Engineer: The target is a FAR1 domain-containing protein from Ophiocordycipitaceae: MESLFTSKFPTYEAAIQACDDVARTQGFALAIHSKRPNARSPTSVYLRCSKGRKFVSHPDESVDESKRRRTKTQMTQCPYRLSIKKTFKGMGRNWVVSGAAEKHNHEFFPANEHRKYRNEVLAKHLGDIIKAHEAGLRPVLIAAQLHSRAEEDGEVELAAISIKDINNALARHRQQQLASQTPESMPSPNLTKQV

The starting nanobody is: QVQLQESGGGLVQAGGSLRLSCAASGRTISTYNMGWFRQAPGKEREFVATIGAIFGFTYYTDSVKGRFTISRDNAKNTVYLQMNSLKPDDTAVYYCAAQSPRSVNYKNPEEFDYWGQGTQVTVSS

Folding the sequences together gives this model.
């Protein structure tokens, strides 16, 4: 991570991505803590460790008991933080990363054990997962094709996509599709208006 | 049934390049995993490259990684094999093949249902 502190980035999004790439390799996950002065036009972006949130959610009511203790993703109030700030000295590359003095207070795990990285890989392939399912592939075969690719590339996050993850993604898509397909709100497809 | 016809083979010097084409008719290739295989004299047919129908993933035999590129153009109903940095060991008859989009056995010729006639590639030293 410290090697990034001498780098300059053209955008804060590029700086965030560079931080995420290092965090993924090192075995932890980052989240945006805040953007200052506002989210639309920030001059500072503050990142925190994903384990740095206060524990205020309702895990017992909405989370499968078997998943919570096995993931080692419990909040530890991790104090690790990064700052991404705009400078006025850059020649079109004017965003810089700096770290807080605080260290992680938890063990690190491979990227495939982090819900953030699994969700990113799932989202990357979601359109094709939906197409595969609409073409009649069952979720077990969809998973098998993704896992075959993970084997070829050594991509551990893709290998960790479960049949359940695929089923949940397809269920969410079905819910969104039903909500958007009410007859009163469905316009004609624009694809036929090319002339 | 899909019908496959290869073209673009020929004689080339070592270090040269060729692009093979596989034109499909009867059905669109967008719903098939498409592959290239090759057979040298006295050898069994071997896997070269496959491109998946659903995810578009590409698979290569190790000896061609970084030199060969499989691609598809669904609008032209055609699959390509760009072969760069050719070696005499690449000399073979090259076959285009198609399999079900449901297959996960991308490298096994027995899992491919439809085959072209083949095109000769000869790489001279």
């Amino acid at each position: 991570m410290e090697s990034l502190f001498t780098s300059k980035f053209p955008t804060y999004e590029a700086a965030i991505q560079a931080c995420d790439d290092v965090a993924r390799t090192q075995g932890f996950a980052l989240a945006i803590h805040s953007k200052r002065p506002n989210a639309r036009s920030p001059t500072s972006v503050y990142l925190r460790c994903s384990k740095g949130r206060k524990f205020v959610s309702h895990p017992d009511e909405s989370v499968d008991e078997s998943k919570r203790r096995r993931t080692k993703t419990q909040m530890t109030q991790c104090p690790y933080r990064l700052s991404i700030k705009k400078t006025f000295k850059g020649m079109g590359r004017n965003w810089v990363v700096s770290g807080a003095a605080e260290k992680h207070n938890h063990e690190f795990f491979p990227a495939n054990e982090h819900r953030k990285y699994r969700n990113e890989v799932l989202a990357k392939h979601l359109g094709d997962i939906i197409k595969a399912h609409e073409a009649g592939l069952r979720p077990v075969l969809i998973a098998a094709q993704l896992h075959s690719r993970a084997e070829e590339d050594g991509e551990v996050e893709l290998a960790a996509i479960s049949i359940k993850d695929i089923n949940n993604a397809l269920a969410r898509h079905r819910q969104q599709q039903l909500a958007s397909q009410t007859p009163e709100s469905m316009p004609s497809p624009n694809l036929t208006k090319q002339v | 049934q899909v019908q496959l016809q290869e073209s673009g083979g020929g004689l080339v010097q070592a270090g040269g390049s060729l692009r093979l084409s596989c034109a499909a008719s009867g059905r669109t290739i967008s719903t098939y995993n498409m592959g290239w295989f090759r057979q040298a004299p006295g050898k069994e047919r071997e896997f070269v490259a496959t491109i998946g129908a659903i995810f578009g993933f590409t698979y290569y035999t190790d000896s061609v990684k970084g030199r060969f590129t499989i691609s598809r153009d669904n609008a032209k109903n055609t699959v390509y094999l760009q072969m760069n940095s050719l070696k005499p060991d690449d000399t073979a008859v090259y076959y285009c093949a198609a399999q079900s989009p449901r297959s996960v056995n991308y490298k096994n010729p027995e899992e491919f249902d439809y085959w072209g006639q083949g095109t000769q590639v000869t790489v001279s030293s």

All structures and binding effects here are predictions, not laboratory measurements.

What do the binder mutations F57G and R102Q do?

Analyst: They are predicted to destabilize the complex severely. In the parent, F57 in CDR2 lies against target H125, L146 and R149, and R102 in CDR3 meets target L137. The mutant has no reliable placement. Losing the ring probably leaves a gap, though R102Q may contribute.

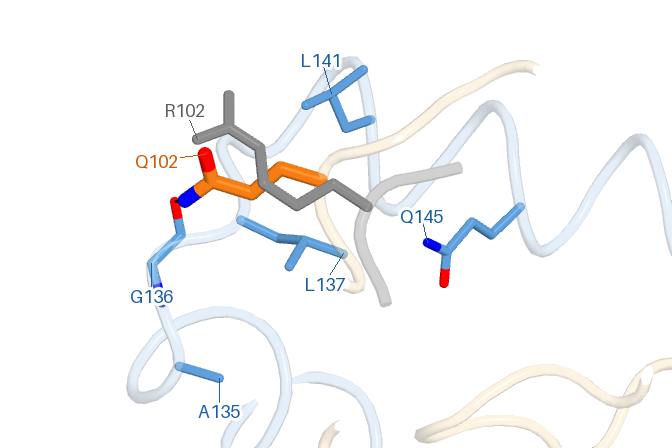
Binder R102Q near target L137 and L141, with the old side chain gray, the new one orange and target residues blue. In every panel, a dashed line is a polar contact in that particular model; the text follows the consensus of the predictions, so the two can differ.

Engineer: What about F55Y with Y106L?

Analyst: Strong destabilization is predicted. The parent's F55 nestles among target D128, I129, Q145 and L146, while Y106 in CDR3 touches target S148. A hydroxyl may suit that partly hydrophobic site poorly, but the mutant's pose is too uncertain to tell.

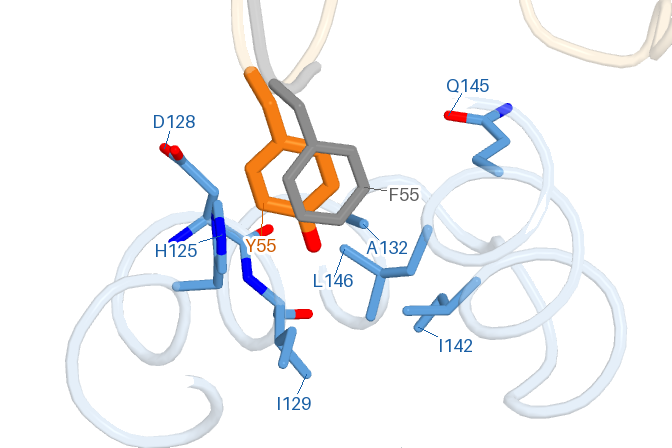
Binder F55Y overlaid on the parent's pose, near target I129 and L146.

Engineer: And F55G with S103Y?

Analyst: This pair is also expected to destabilize the complex greatly, leaving no dependable pose. Glycine removes the ring covering target I129 and L146, and tyrosine adds bulk in CDR3 where serine only grazes target Q145. Either could hurt.

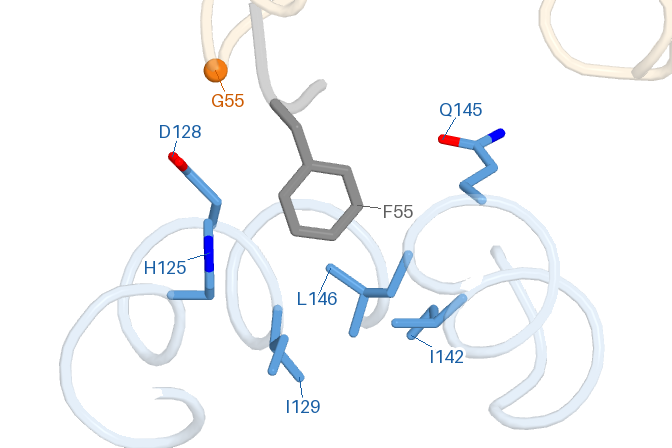
Binder F55G overlaid on the parent's pose, near target D128, I129 and L146.

Engineer: How do F55N and T58S fare?

Analyst: The predicted complex is far less stable, and its arrangement is unclear. Binder T58 hydrogen-bonds to target R149 through its backbone, which serine could also do. That makes the small, polar asparagine at 55 the likelier problem.

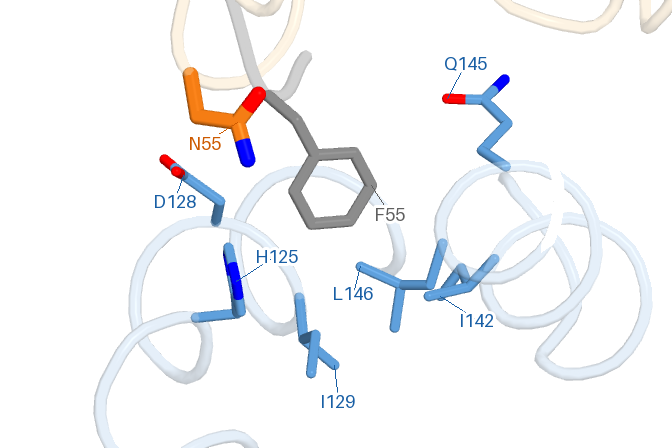
Binder F55N overlaid on the parent's pose, near target I129, Q145 and L146.

Engineer: What happens with F55I, F57L and P101T?

Analyst: They are predicted to destabilize it sharply. Both CDR2 positions stay hydrophobic, but may no longer cover the target helices as the rings do. Binder P101 in CDR3 also makes a backbone hydrogen bond to target Q145, whose fate is unknown without a trustworthy pose.

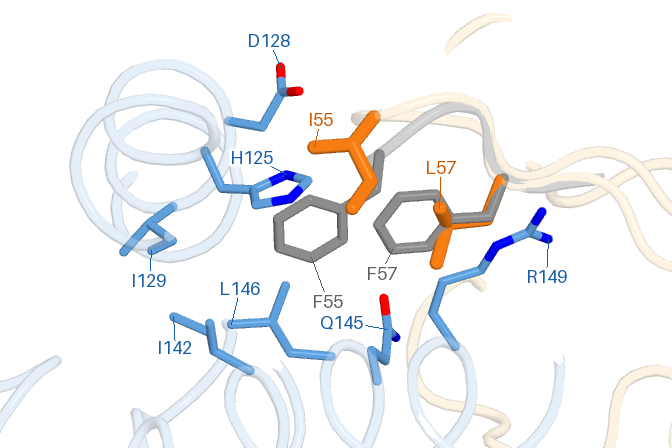
Binder F55I and F57L overlaid on the parent's pose, near target I129, L146 and R149.

Engineer: And T31N with R102Y?

Analyst: Destabilization is predicted, though less than for the earlier mutants. Binder T31 in CDR1 has no persistent target contact, so replacing the flexible arginine beside target L137 with a rigid ring may be the cause. The new contacts cannot be assigned reliably, and the starting design remains the parent.

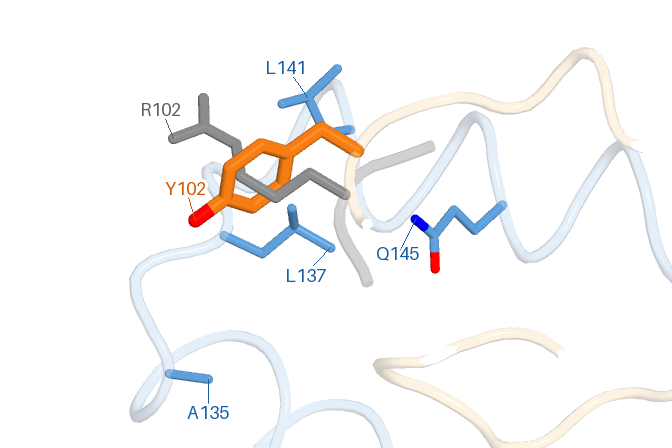
Binder R102Y near target A135, L137 and L141.

Engineer: What about T31D with I54Y?

Analyst: These are predicted to stabilize the complex, and this mutant becomes the parent. In CDR2, I54 touches target A132, whereas Y54 also reaches A135 and L137. Binder F55 gains contact with target I142, and binder R102 with target L141. Position 31 still lacks a steady partner, so the ring's wider hydrophobic coverage is the likelier explanation, although neither mutation appears alone.

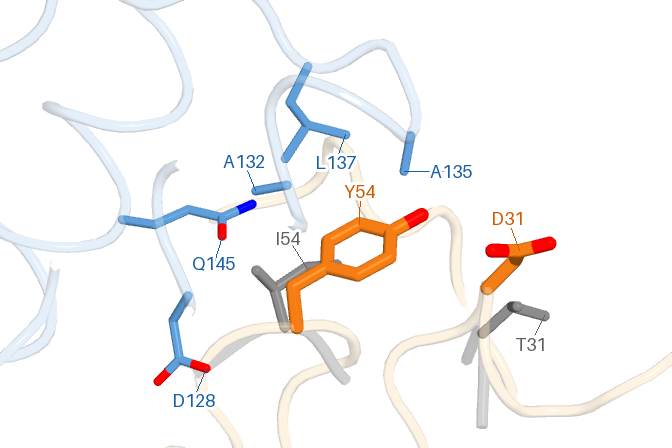
Binder I54Y and T31D, with target A132, A135 and L137.

Engineer: How do T58E, Y59W and Y106T compare with that parent?

Analyst: A large loss of stability is predicted, with no clear pose. In the parent, T58 bonds to target R149, Y59 rests against target E152, and Y106 brushes target Q145 and S148. An added acid near E152 or an oversized ring might interfere, but the effects cannot be separated.

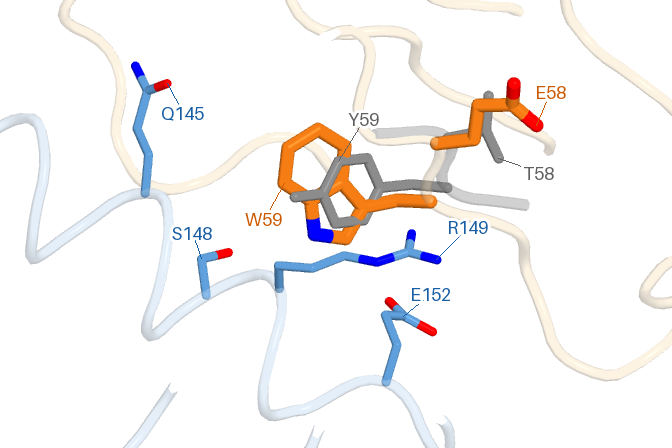
Binder Y59W and T58E near target R149 and E152.

Engineer: What do F55K and R102L do?

Analyst: They are expected to destabilize the complex heavily. Binder F55 now contacts target D128, I129, I142 and L146, and binder R102 leans on target L141. Lysine could conceivably pair with D128, but burying its charge among the hydrophobic residues is probably costly. No credible pose settles the question.

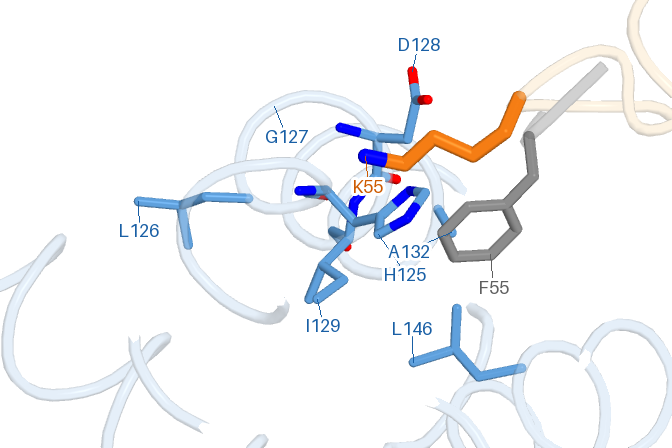
Binder F55K overlaid on the parent's pose, near target D128, I129 and L146.

Engineer: And F57W with P101G?

Analyst: The prediction is a more stable complex, so both carry forward. W57 keeps the contacts with target H125, L146 and R149 and extends to L158, while G101 retains the backbone bond to target Q145. Binder R102 gains a hydrogen bond to the backbone of target G136, and binder F55 loses target I142. The larger ring plausibly fills its site better, though glycine's flexibility may also help.

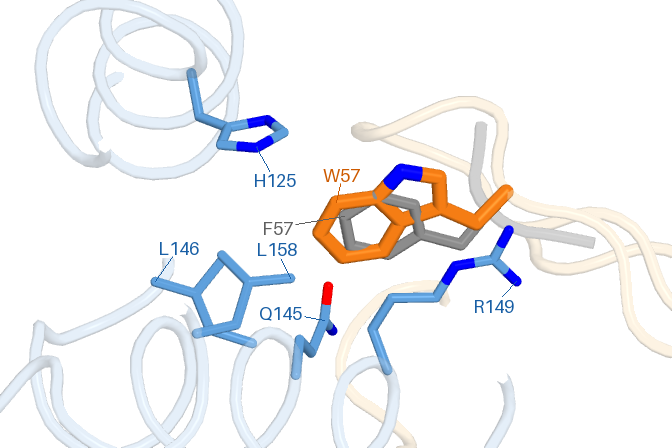
Binder F57W near target H125, L146, R149 and L158.

Engineer: What happens with R102A, V104L and P109E?

Analyst: Together these CDR3 mutations are predicted to stabilize the complex, giving a new parent. A102 gives up the bond to target G136 but still touches L137, so arginine is dispensable here. L104 meets target A144 and Q145 as valine does, perhaps more snugly. Position 109 has no lasting contact before or after, and binder Y54 picks up target K131. The contacts single out no one mutation.

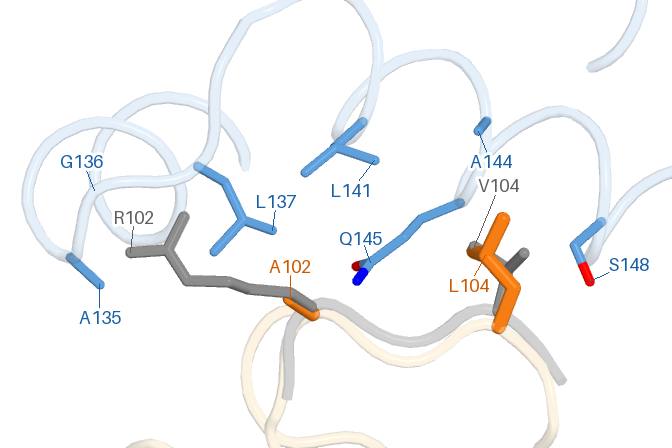
Binder R102A and V104L near target L137, A144 and Q145.

Engineer: What about D31E, A53I and Y106V?

Analyst: Marked destabilization is predicted. The parent's contacts here are faint: D31 with target A135, A53 with target K131, and Y106 with target Q145 and S148. None of the replacements holds a steady contact. Binder Y54 also loses target K131, and binder W57 loses target H125, suggesting that changes at the rim can shift the central rings.

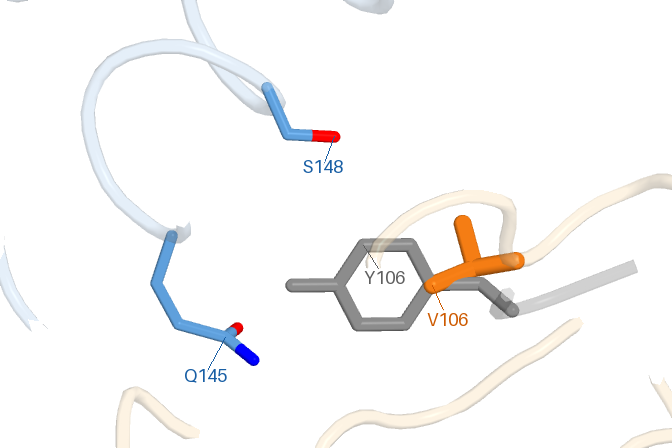
Binder Y106V near target Q145 and S148.

Engineer: How do Y59L, G101D and Y106S fare?

Analyst: They destabilize the modelled complex greatly, leaving its geometry unresolved. The mutant loses Y59's ring against target R149 and E152, along with Y106's light touch. Aspartate also puts a charge where G101's backbone bonds to target Q145. Any of these could matter.

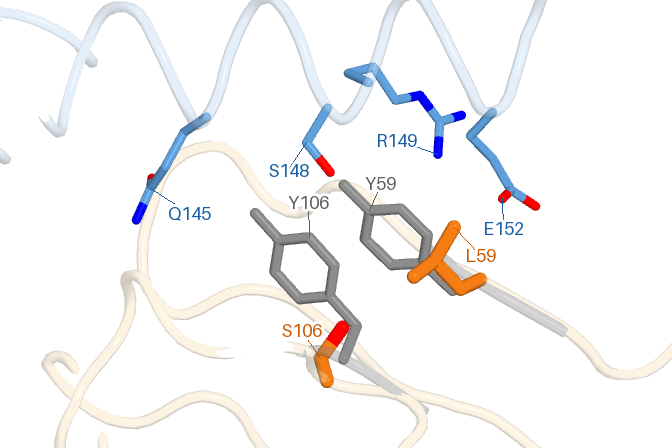
Binder Y59L and Y106S overlaid on the parent's pose, near target S148, R149 and E152.

Engineer: And F55N with K107N?

Analyst: Predicted stability falls steeply, and no convincing pose emerges. These mutations remove both F55's ring against target D128, I129 and L146 and the CDR3 charge that forms a salt bridge with target E152. F55N also appears in an earlier destabilized mutant, so the salt bridge's own worth is unclear.

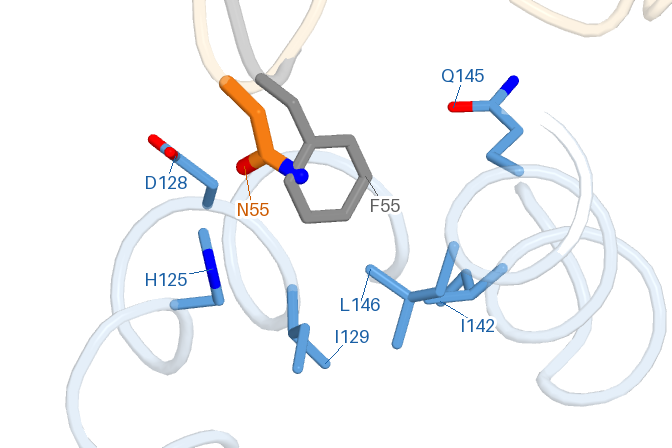
Binder F55N overlaid on the parent's pose, near target D128, I129 and L146.

Engineer: What do Y54P, F55Y and L104I do?

Analyst: The three are predicted to destabilize the complex strongly. Proline removes the ring spanning target K131, A132, A135 and L137 and may distort CDR2. Y55 adds a hydroxyl near hydrophobic residues, and I104 moves a side-chain branch beside target A144 and Q145. With the pose uncertain, their shares are unknown.

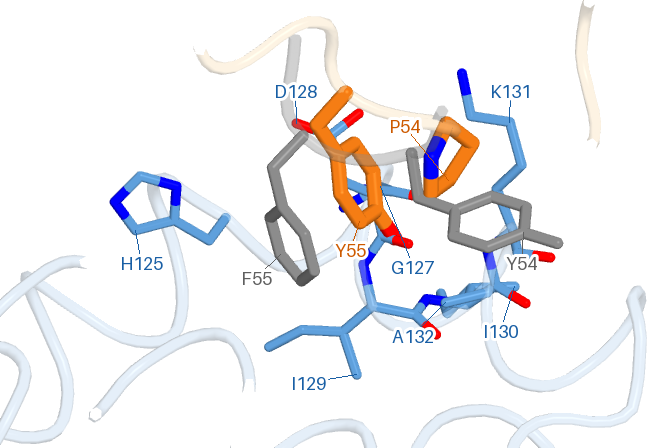
Binder F55Y and Y54P overlaid on the parent's pose, near target I129, K131 and A132.

Engineer: Which design is best overall?

Analyst: The one carrying T31D, I54Y, F57W, P101G, R102A, V104L and P109E, whose complex is predicted to be far more stable than the starting one: QVQLQESGGGLVQAGGSLRLSCAASGRTISDYNMGWFRQAPGKEREFVATIGAYFGWTYYTDSVKGRFTISRDNAKNTVYLQMNSLKPDDTAVYYCAAQSGASLNYKNEEEFDYWGQGTQVTVSS

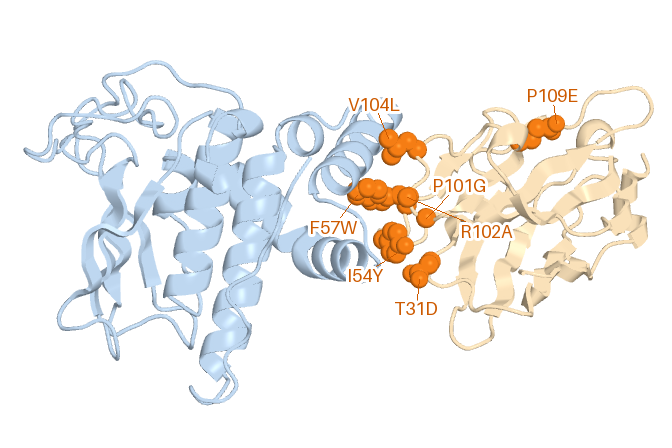
The final complex, with the target pale blue, the binder pale orange and side chains that differ from the start as orange spheres.

Engineer: What does this target want from a binder?

Analyst: The predictions favor aromatic CDR2 side chains against its helices. These are tyrosine at 54 over target K131, A132, A135 and the loop residue L137, phenylalanine at 55 against target D128, I129 and L146, and tryptophan at 57 reaching target H125, L146, R149 and L158. Binder Y59 covers target R149 and E152, and binder K107 pairs with E152.

The favored design also keeps backbone hydrogen bonds from binder 58 to target R149 and from binder 101 to target Q145. Its CDR3 has small residues at 101 and 102, and leucine at 104 against target A144 and Q145.

The predictions argue against replacing F55, shrinking position 57, or changing Y59 or even the lightly touching Y106. Every mutant with such a change is predicted to be much less stable, although each carries other mutations too, so these preferences remain inferences.